The target is a bacterial nucleotidyltransferase domain-containing protein.

Target sequence: MDADAYQAFTTELTRRADADGRFRGLVALGSMAARDYLPDAFSDHDFFAIAWPGHAETLRQERAWLPRAEDIALAFRETAHGLKVVYRDGHLLEFAVFDLEELAYARVNRCRVLLDRGGVADRMDERARDTAAELQRTAPDDASLFGQWLTQVLVGLGRHTRGEVLSGRARLEEAVRLFCVLLARHVPAAEASLLDGLDALRRVERVYPGTGGELARALEGDSPGLARTLLRLAERELSHVAAFPRDGVAAVSARLAPPRRQPPPVRPARRRAPRRRPARARCAR

Starting minibinder, our first template: SIFEYSEEGIRRRARELADAVKRSGTELKLSDEELFALIYRLVAEDGPGNMERLLSAVLAANARAAR

Predicted structure:
Amino acid sequence: MDADAYQAFTTELTRRADADGRFRGLVALGSMAARDYLPDAFSDHDFFAIAWPGHAETLRQERAWLPRAEDIALAFRETAHGLKVVYRDGHLLEFAVFDLEELAYARVNRCRVLLDRGGVADRMDERARDTAAELQRTAPDDASLFGQWLTQVLVGLGRHTRGEVLSGRARLEEAVRLFCVLLARHVPAAEASLLDGLDALRRVERVYPGTGGELARALEGDSPGLARTLLRLAERELSHVAAFPRDGVAAVSARLAPPRRQPPPVRPARRRAPRRRPARARCAR
Amino acid sequence: SIFEYSEEGIRRRARELADAVKRSGTELKLSDEELFALIYRLVAEDGPGNMERLLSAVLAANARAAR
């Protein structure tokens, strides 16, 4: 969907909600909430439809109020309040239907109110403040985050080594997420406001182009390479943090000695070079 | 997922329902955590409910707990 079609969809969605007396409001979420958002071919629409009392479930069960309802290829309830729709051209909607009372159940961060027939903007502001306070109160401390991060690296590496490649990779990718949480907490960035409080992986490469770029490249490589990159980046970016687990990082790094290489195919050639001893410094103290 | 459910929002609703049960003169047999788990399931898994439907479900669960 090009930028003009994306905006036309938003306009038509808002027009349909405005014409339907069951709607109390419409709220853009995620990237859609930014007024200067430049959509690409994979951009989706993220929104809340706000219903008057007694109308929310009816709207969740219907599809006819959506623009292009005849072109829906897939529609399902992801949760009790949330739905996903894929159109025949591959365009994605992610939305929920709430009444104002039900918004108490939703965590909310960035939003933009598109339609308000009474109290929607105030309710969304309240939910955003409550969500921010909840996230602050429930945030794990540094020692817990570092401990979980490092043990995910260790377990992931162990599973990979014994041939559980799928499970091993999943643990290492969780370690990437935990590293990004720590990075956002401890490493200032000019564009830190672009980070997502509910998804630590979003826009990391833009906000941290050096470290994020190195992580992105490591994610395109194998799992042992990803683990080595994580440990190196954590030392570089986070070793100033008081809770940084220096002895633990040294122990896990020692387990990541460069992989043994298979001998080259047999040729009438020079003797194979002796394997170099890893430069394992006596750095753990 | 477009959003995450708020544990604090669900706990607030659970407290409102506990207060409503007590105001009705009924002894609440469910613990705070049992009530949270019930309301979480009713809100997030079984479908949206207004206060009346939630209260009815709580009273039914409370009656079973009292047996």

Every structure and binding effect here is a model's prediction, not a measurement.

We begin with Y5K, A44I and P48M, a large predicted loss for binding. In the template, Y5 hydrogen-bonds to target T79 and H81 and lies against both and target Y105. A44 grazes target A80, and P48 meets target R60 and H81. The variant cannot be placed reliably, and no single substitution can be blamed.

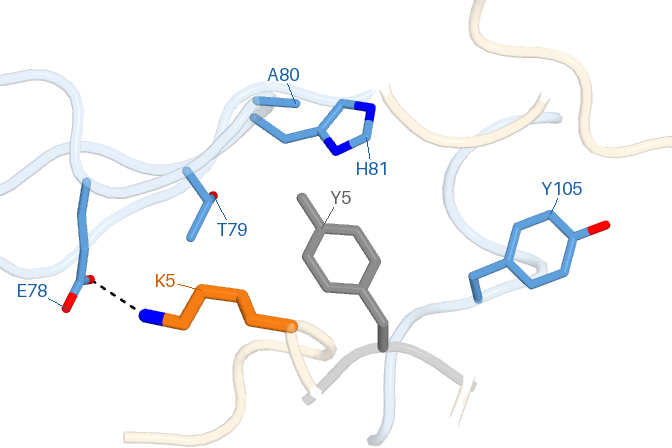
Y5K with target T79, H81 and Y105; in close-ups, old side chains are gray, new ones orange and target residues blue. In every panel, a dashed line is a polar contact in that particular model; only those that persist from model to model count as bonds in the text.

Variant I2A, Y5V, S6L behaves in the model as a severely compromised binder, with no dependable pose. Alanine shortens a side chain that reached target L29, F48 and F95. Valine lacks the tyrosine's ring and hydroxyl, and leucine cannot supply the hydrogen bond from S6 to target E134.

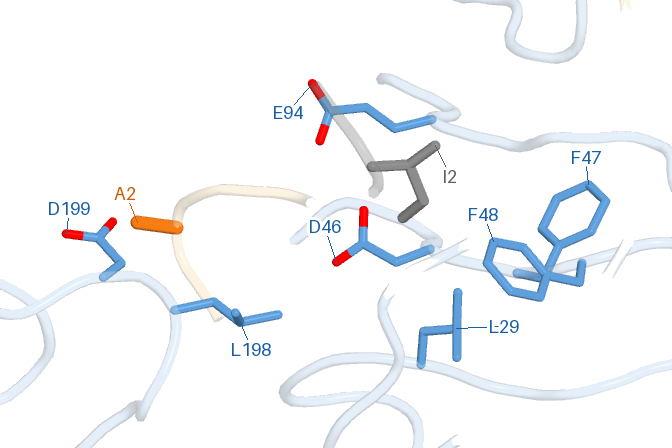
I2A, laid onto the earlier pose, with target L29, D46, F48 and E94.

Computed against the template, Y5W, R13N and P48E are strongly negative for binding, and placement is uncertain. Tryptophan is aromatic, but bulkier than tyrosine and without its hydroxyl. Asparagine gives up the charge that paired R13 with target E101, while glutamate replaces a rigid loop proline.

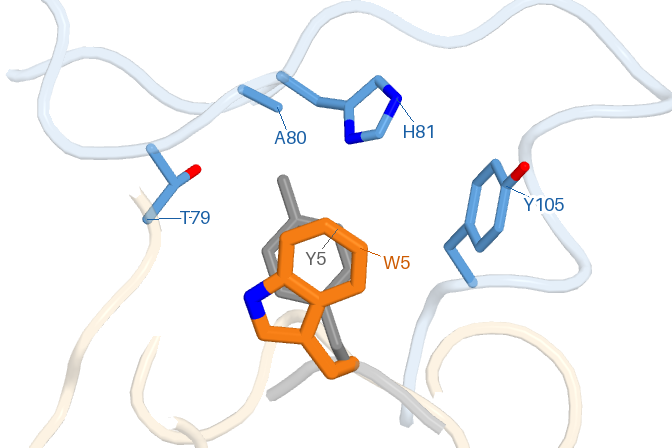
Y5W with target T79, H81 and Y105.

F3I with Y5D is a large predicted loss, again without a trustworthy pose. The template's F3 sits among target F48, H81, A96, F98 and A106, a mostly hydrophobic patch. Isoleucine preserves that character, whereas aspartate makes position 5 short and charged.

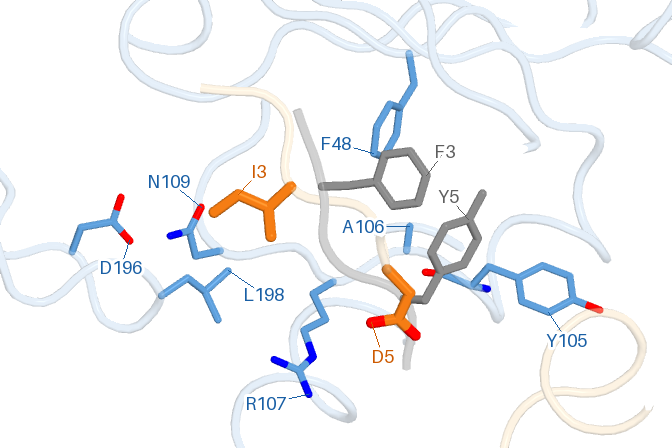
F3I and Y5D with target F48, Y105, A106 and R107.

Variant E4R is modelled as a compromised binder. The template's E4 holds target R107 through a backbone hydrogen bond and a salt bridge. Reversing the charge may matter on this template, but the pose is too uncertain to tell.

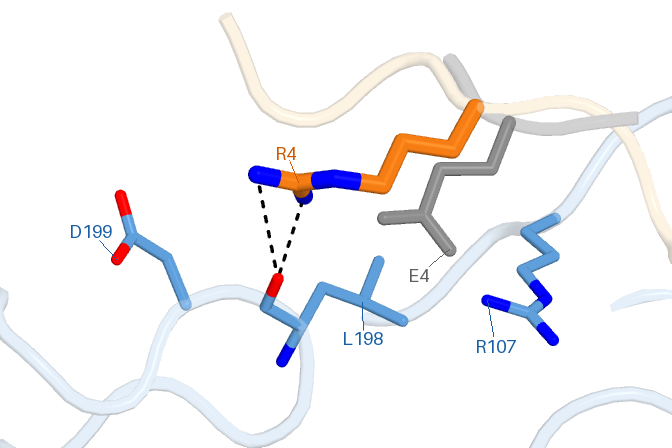
E4R with target R107, L198 and D199.

Compared with the template, E4N, E8T, E45K and L54F compute as strongly negative, with no reliable placement. The first two remove the charges behind salt bridges to target R107 and R137. The others alter helical residues that only brushed target A80 and Y105.

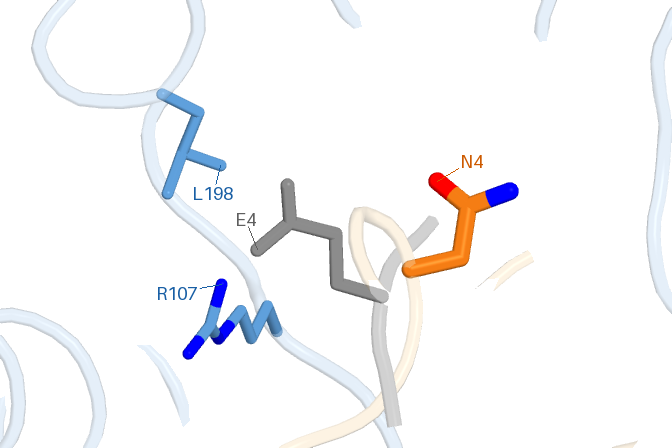
E4N with target R107 and L198.

S1Q, I2H, S6Q and E8D are a large predicted loss, and the pose is unresolved. S1 hardly met the target, but histidine brings polarity to the hydrophobic contacts of I2. Positions 6 and 8, both beside target E134, change length, which might disturb their fit.

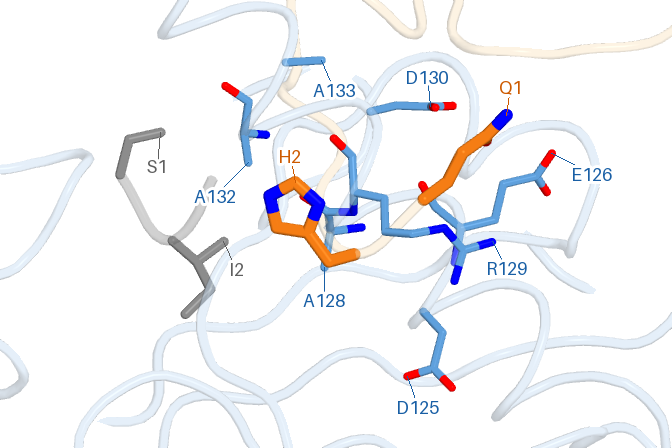
I2H and S1Q, laid onto the earlier pose, with target E126, R129 and D130.

Variant G9E behaves as an improved binder in the prediction. Glycine in the binder's first helix only skimmed target A104 and Y105; glutamate rests against both. Added contact and a steadier helix plausibly outweigh the packing lost by binder R13 and P48. G9E joins the template.

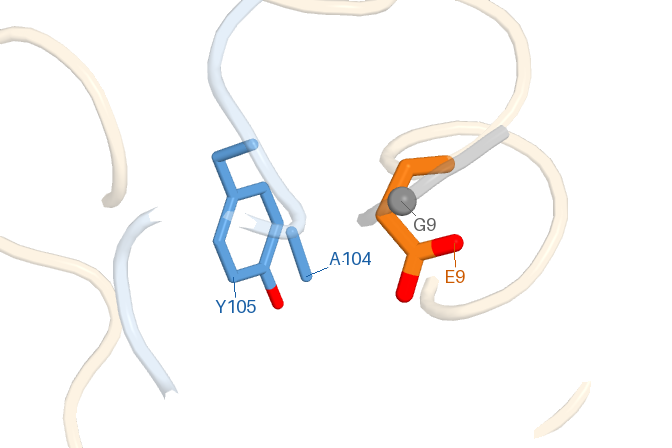
G9E with target A104 and Y105.

Computed against this template, E4R, A44V, P48I and R53E are positive for binding. R4 keeps the backbone bond to target R107 and, despite their like charges, stays close, bonding to the backbone of target L198. V44 retains its backbone bond to target A80 and adds contact with target T79. I48 loses the proline's contacts, and position 53 makes no lasting contact before or after. Binder R13 regains packing against target Y105, and binder G49 hydrogen-bonds to it.

All four carry forward. E4R alone did worse on the starting design, so its effect may depend on context, or the others may compensate.

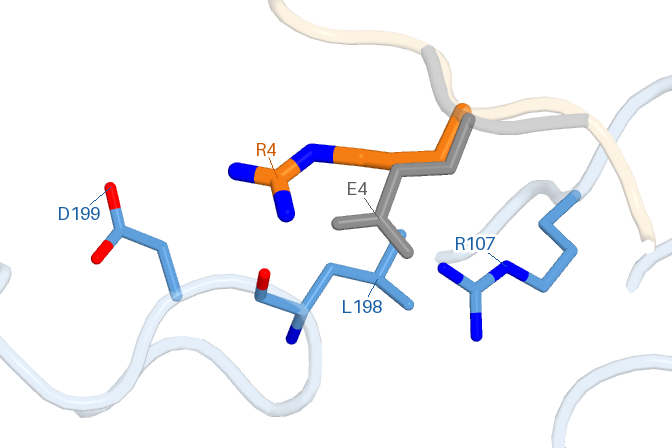
E4R with target R107, L198 and D199.

E7D is predicted to be binding-neutral. Either acid only grazes the target near E134, so shortening it probably changes little. We keep the template.

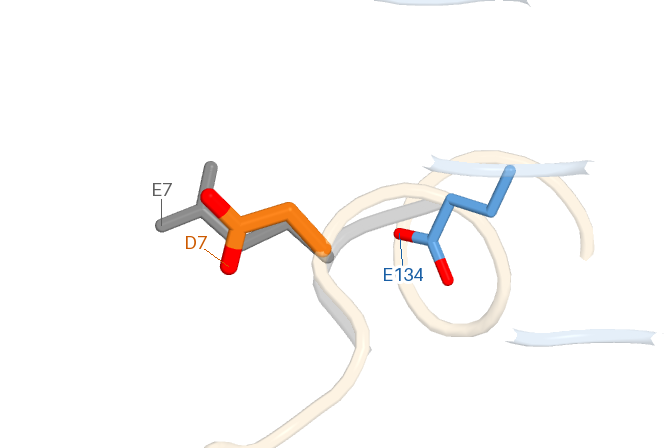
E7D with target E134.

Variant Y5D behaves in the model as a severely compromised binder, with no credible pose. Here the tyrosine is changed alone. Aspartate presumably cannot reproduce a ring lying against target T79, H81 and Y105 together with hydrogen bonds to the first two.

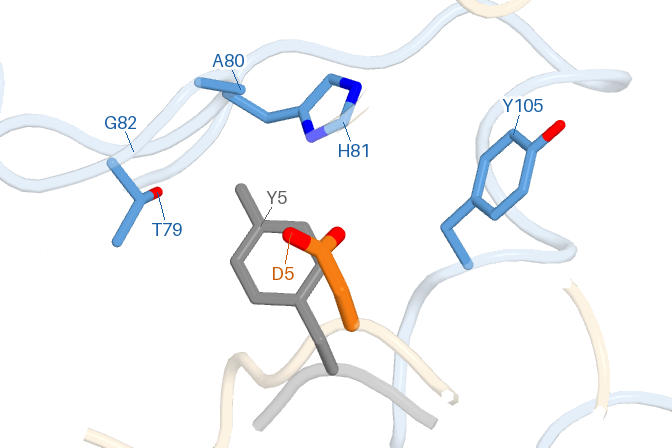
Y5D with target T79, H81 and Y105.

Against the template, E7D with K22R computes as flat for binding. Position 7 stays marginal, and neither basic residue at 22 engages the target consistently. The template stands.

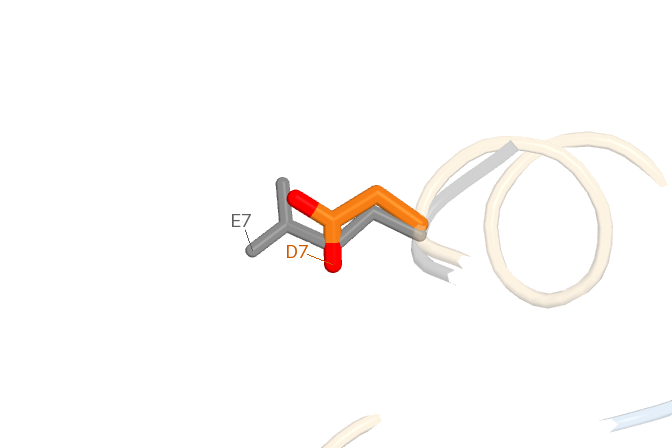
E7D, with no target residue close enough to be drawn.

F3I, R4K and E7D are a predicted gain. I3 keeps contact with target A96 and F98, exchanging target F48 and G82 for H81. K4 preserves the backbone bond to target R107 and lies along R107 and L198, giving up arginine's hydrogen bond to the latter. D7 remains peripheral. Since E7D alone was neutral, the benefit probably comes from position 3, 4 or both. All three enter the template.

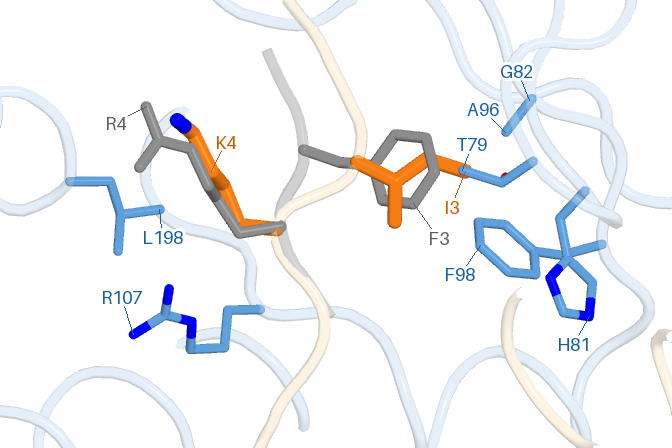
F3I and R4K with target H81, A96, F98, R107 and L198.

Variant G49F is modelled as a severely compromised binder. Phenylalanine reaches target E101 and Y105, but the glycine's backbone hydrogen bond to Y105 disappears, as does the packing of binder R13 there. This loop may need glycine's small size or backbone freedom.

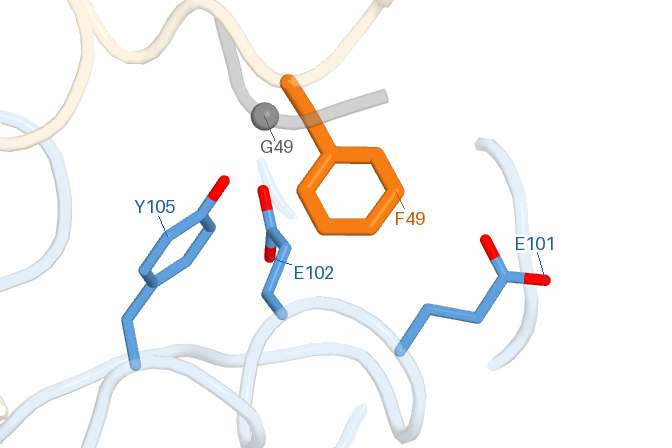
G49F with target E101, E102 and Y105.

Computed against the template, I3T, S6T, E8A and E16A are strongly negative. The more polar T3 retains only target F98, and A8 loses the salt bridge to target R137. T6 keeps the hydrogen bonds to target Y105 and E134, while position 16 stays off the interface. Positions 3 and 8 are the likeliest causes, though neither is isolated.

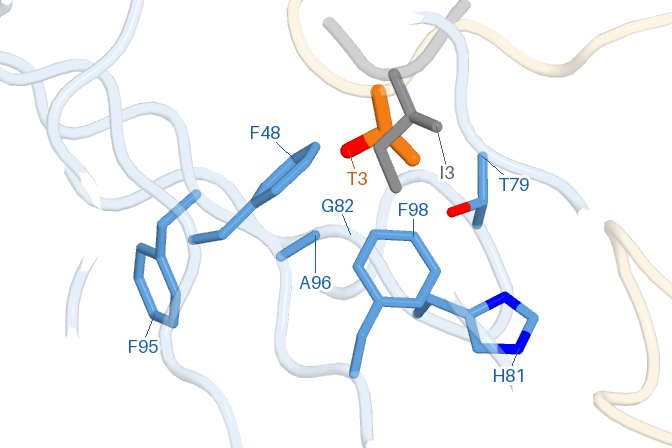
I3T with target H81, A96 and F98.

K4F, Y5H, E8G and V43T are a large predicted loss, leaving the pose undetermined. Phenylalanine replaces the flexible lysine beside target R107, histidine shortens the ring at 5, and glycine removes the acid facing target R137. Threonine adds polarity where V43 met target Y105. Any of these could contribute.

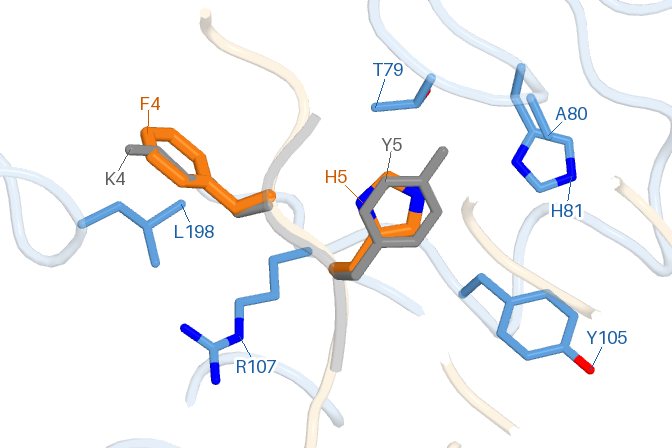
Y5H and K4F with target T79, H81, Y105, R107 and L198.

Variant I2V, I3V behaves as an improved binder in the prediction. In this template, I2 contacts just target E94. V2 also reaches target G82, K84 and F95, and its backbone hydrogen-bonds to target E78. V3 keeps target H81 and F98 but loses A96. Smaller branched side chains may let the loop settle closer, although the two effects cannot be separated. Both are kept.

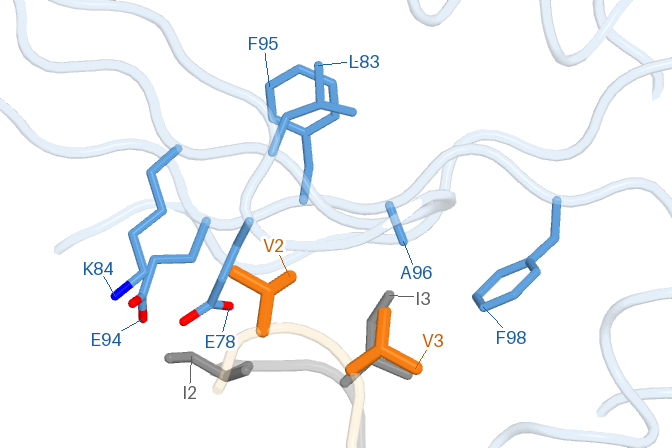
I2V and I3V with target E78, K84, E94, F95 and F98.

That variant is the best overall, predicted to bind far better than the start, with a confidently modelled interface.

Final sequence: SVVKYSDEEIRRRARELADAVKRSGTELKLSDEELFALIYRLVVEDGIGNMEELLSAVLAANARAAR

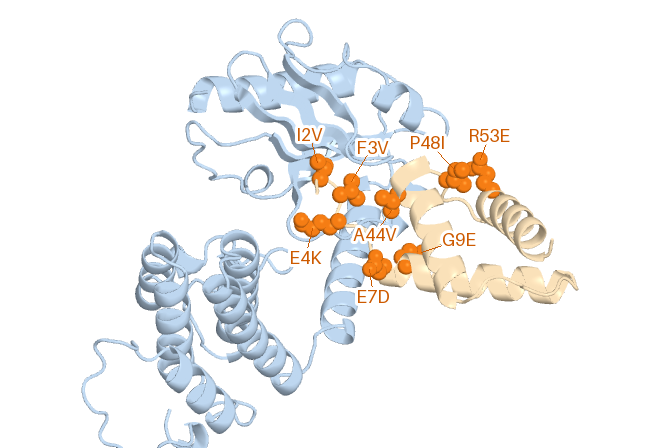
The final complex, target pale blue and binder pale orange, with side chains that differ from the start as orange spheres.

So what does this target want? The predictions favor an N-terminal loop with compact hydrophobic residues at 2 and 3, against target F95, H81 and F98. Positions 4 and 6 make backbone bonds to target R107 and Y105. Lysine suits 4, so a salt bridge there appears dispensable, and serine at 6 offers a hydroxyl to target E134. Tyrosine at 5 bridges target T79, H81 and Y105; every variant replacing it fares far worse, though only aspartate is tested alone.

Beyond that loop, the predictions favor glutamate at 8, facing target R137, and a ring of contacts around target Y105 from binder E9, I10, R13, V43 and G49. Binder V44 adds a hold on target T79 and A80, while positions 7 and 22 tolerate conservative changes. The models argue against losing Y5 or adding bulk at 49 and, less directly, against polar residues at 2 and 3 or removing the acid at 8.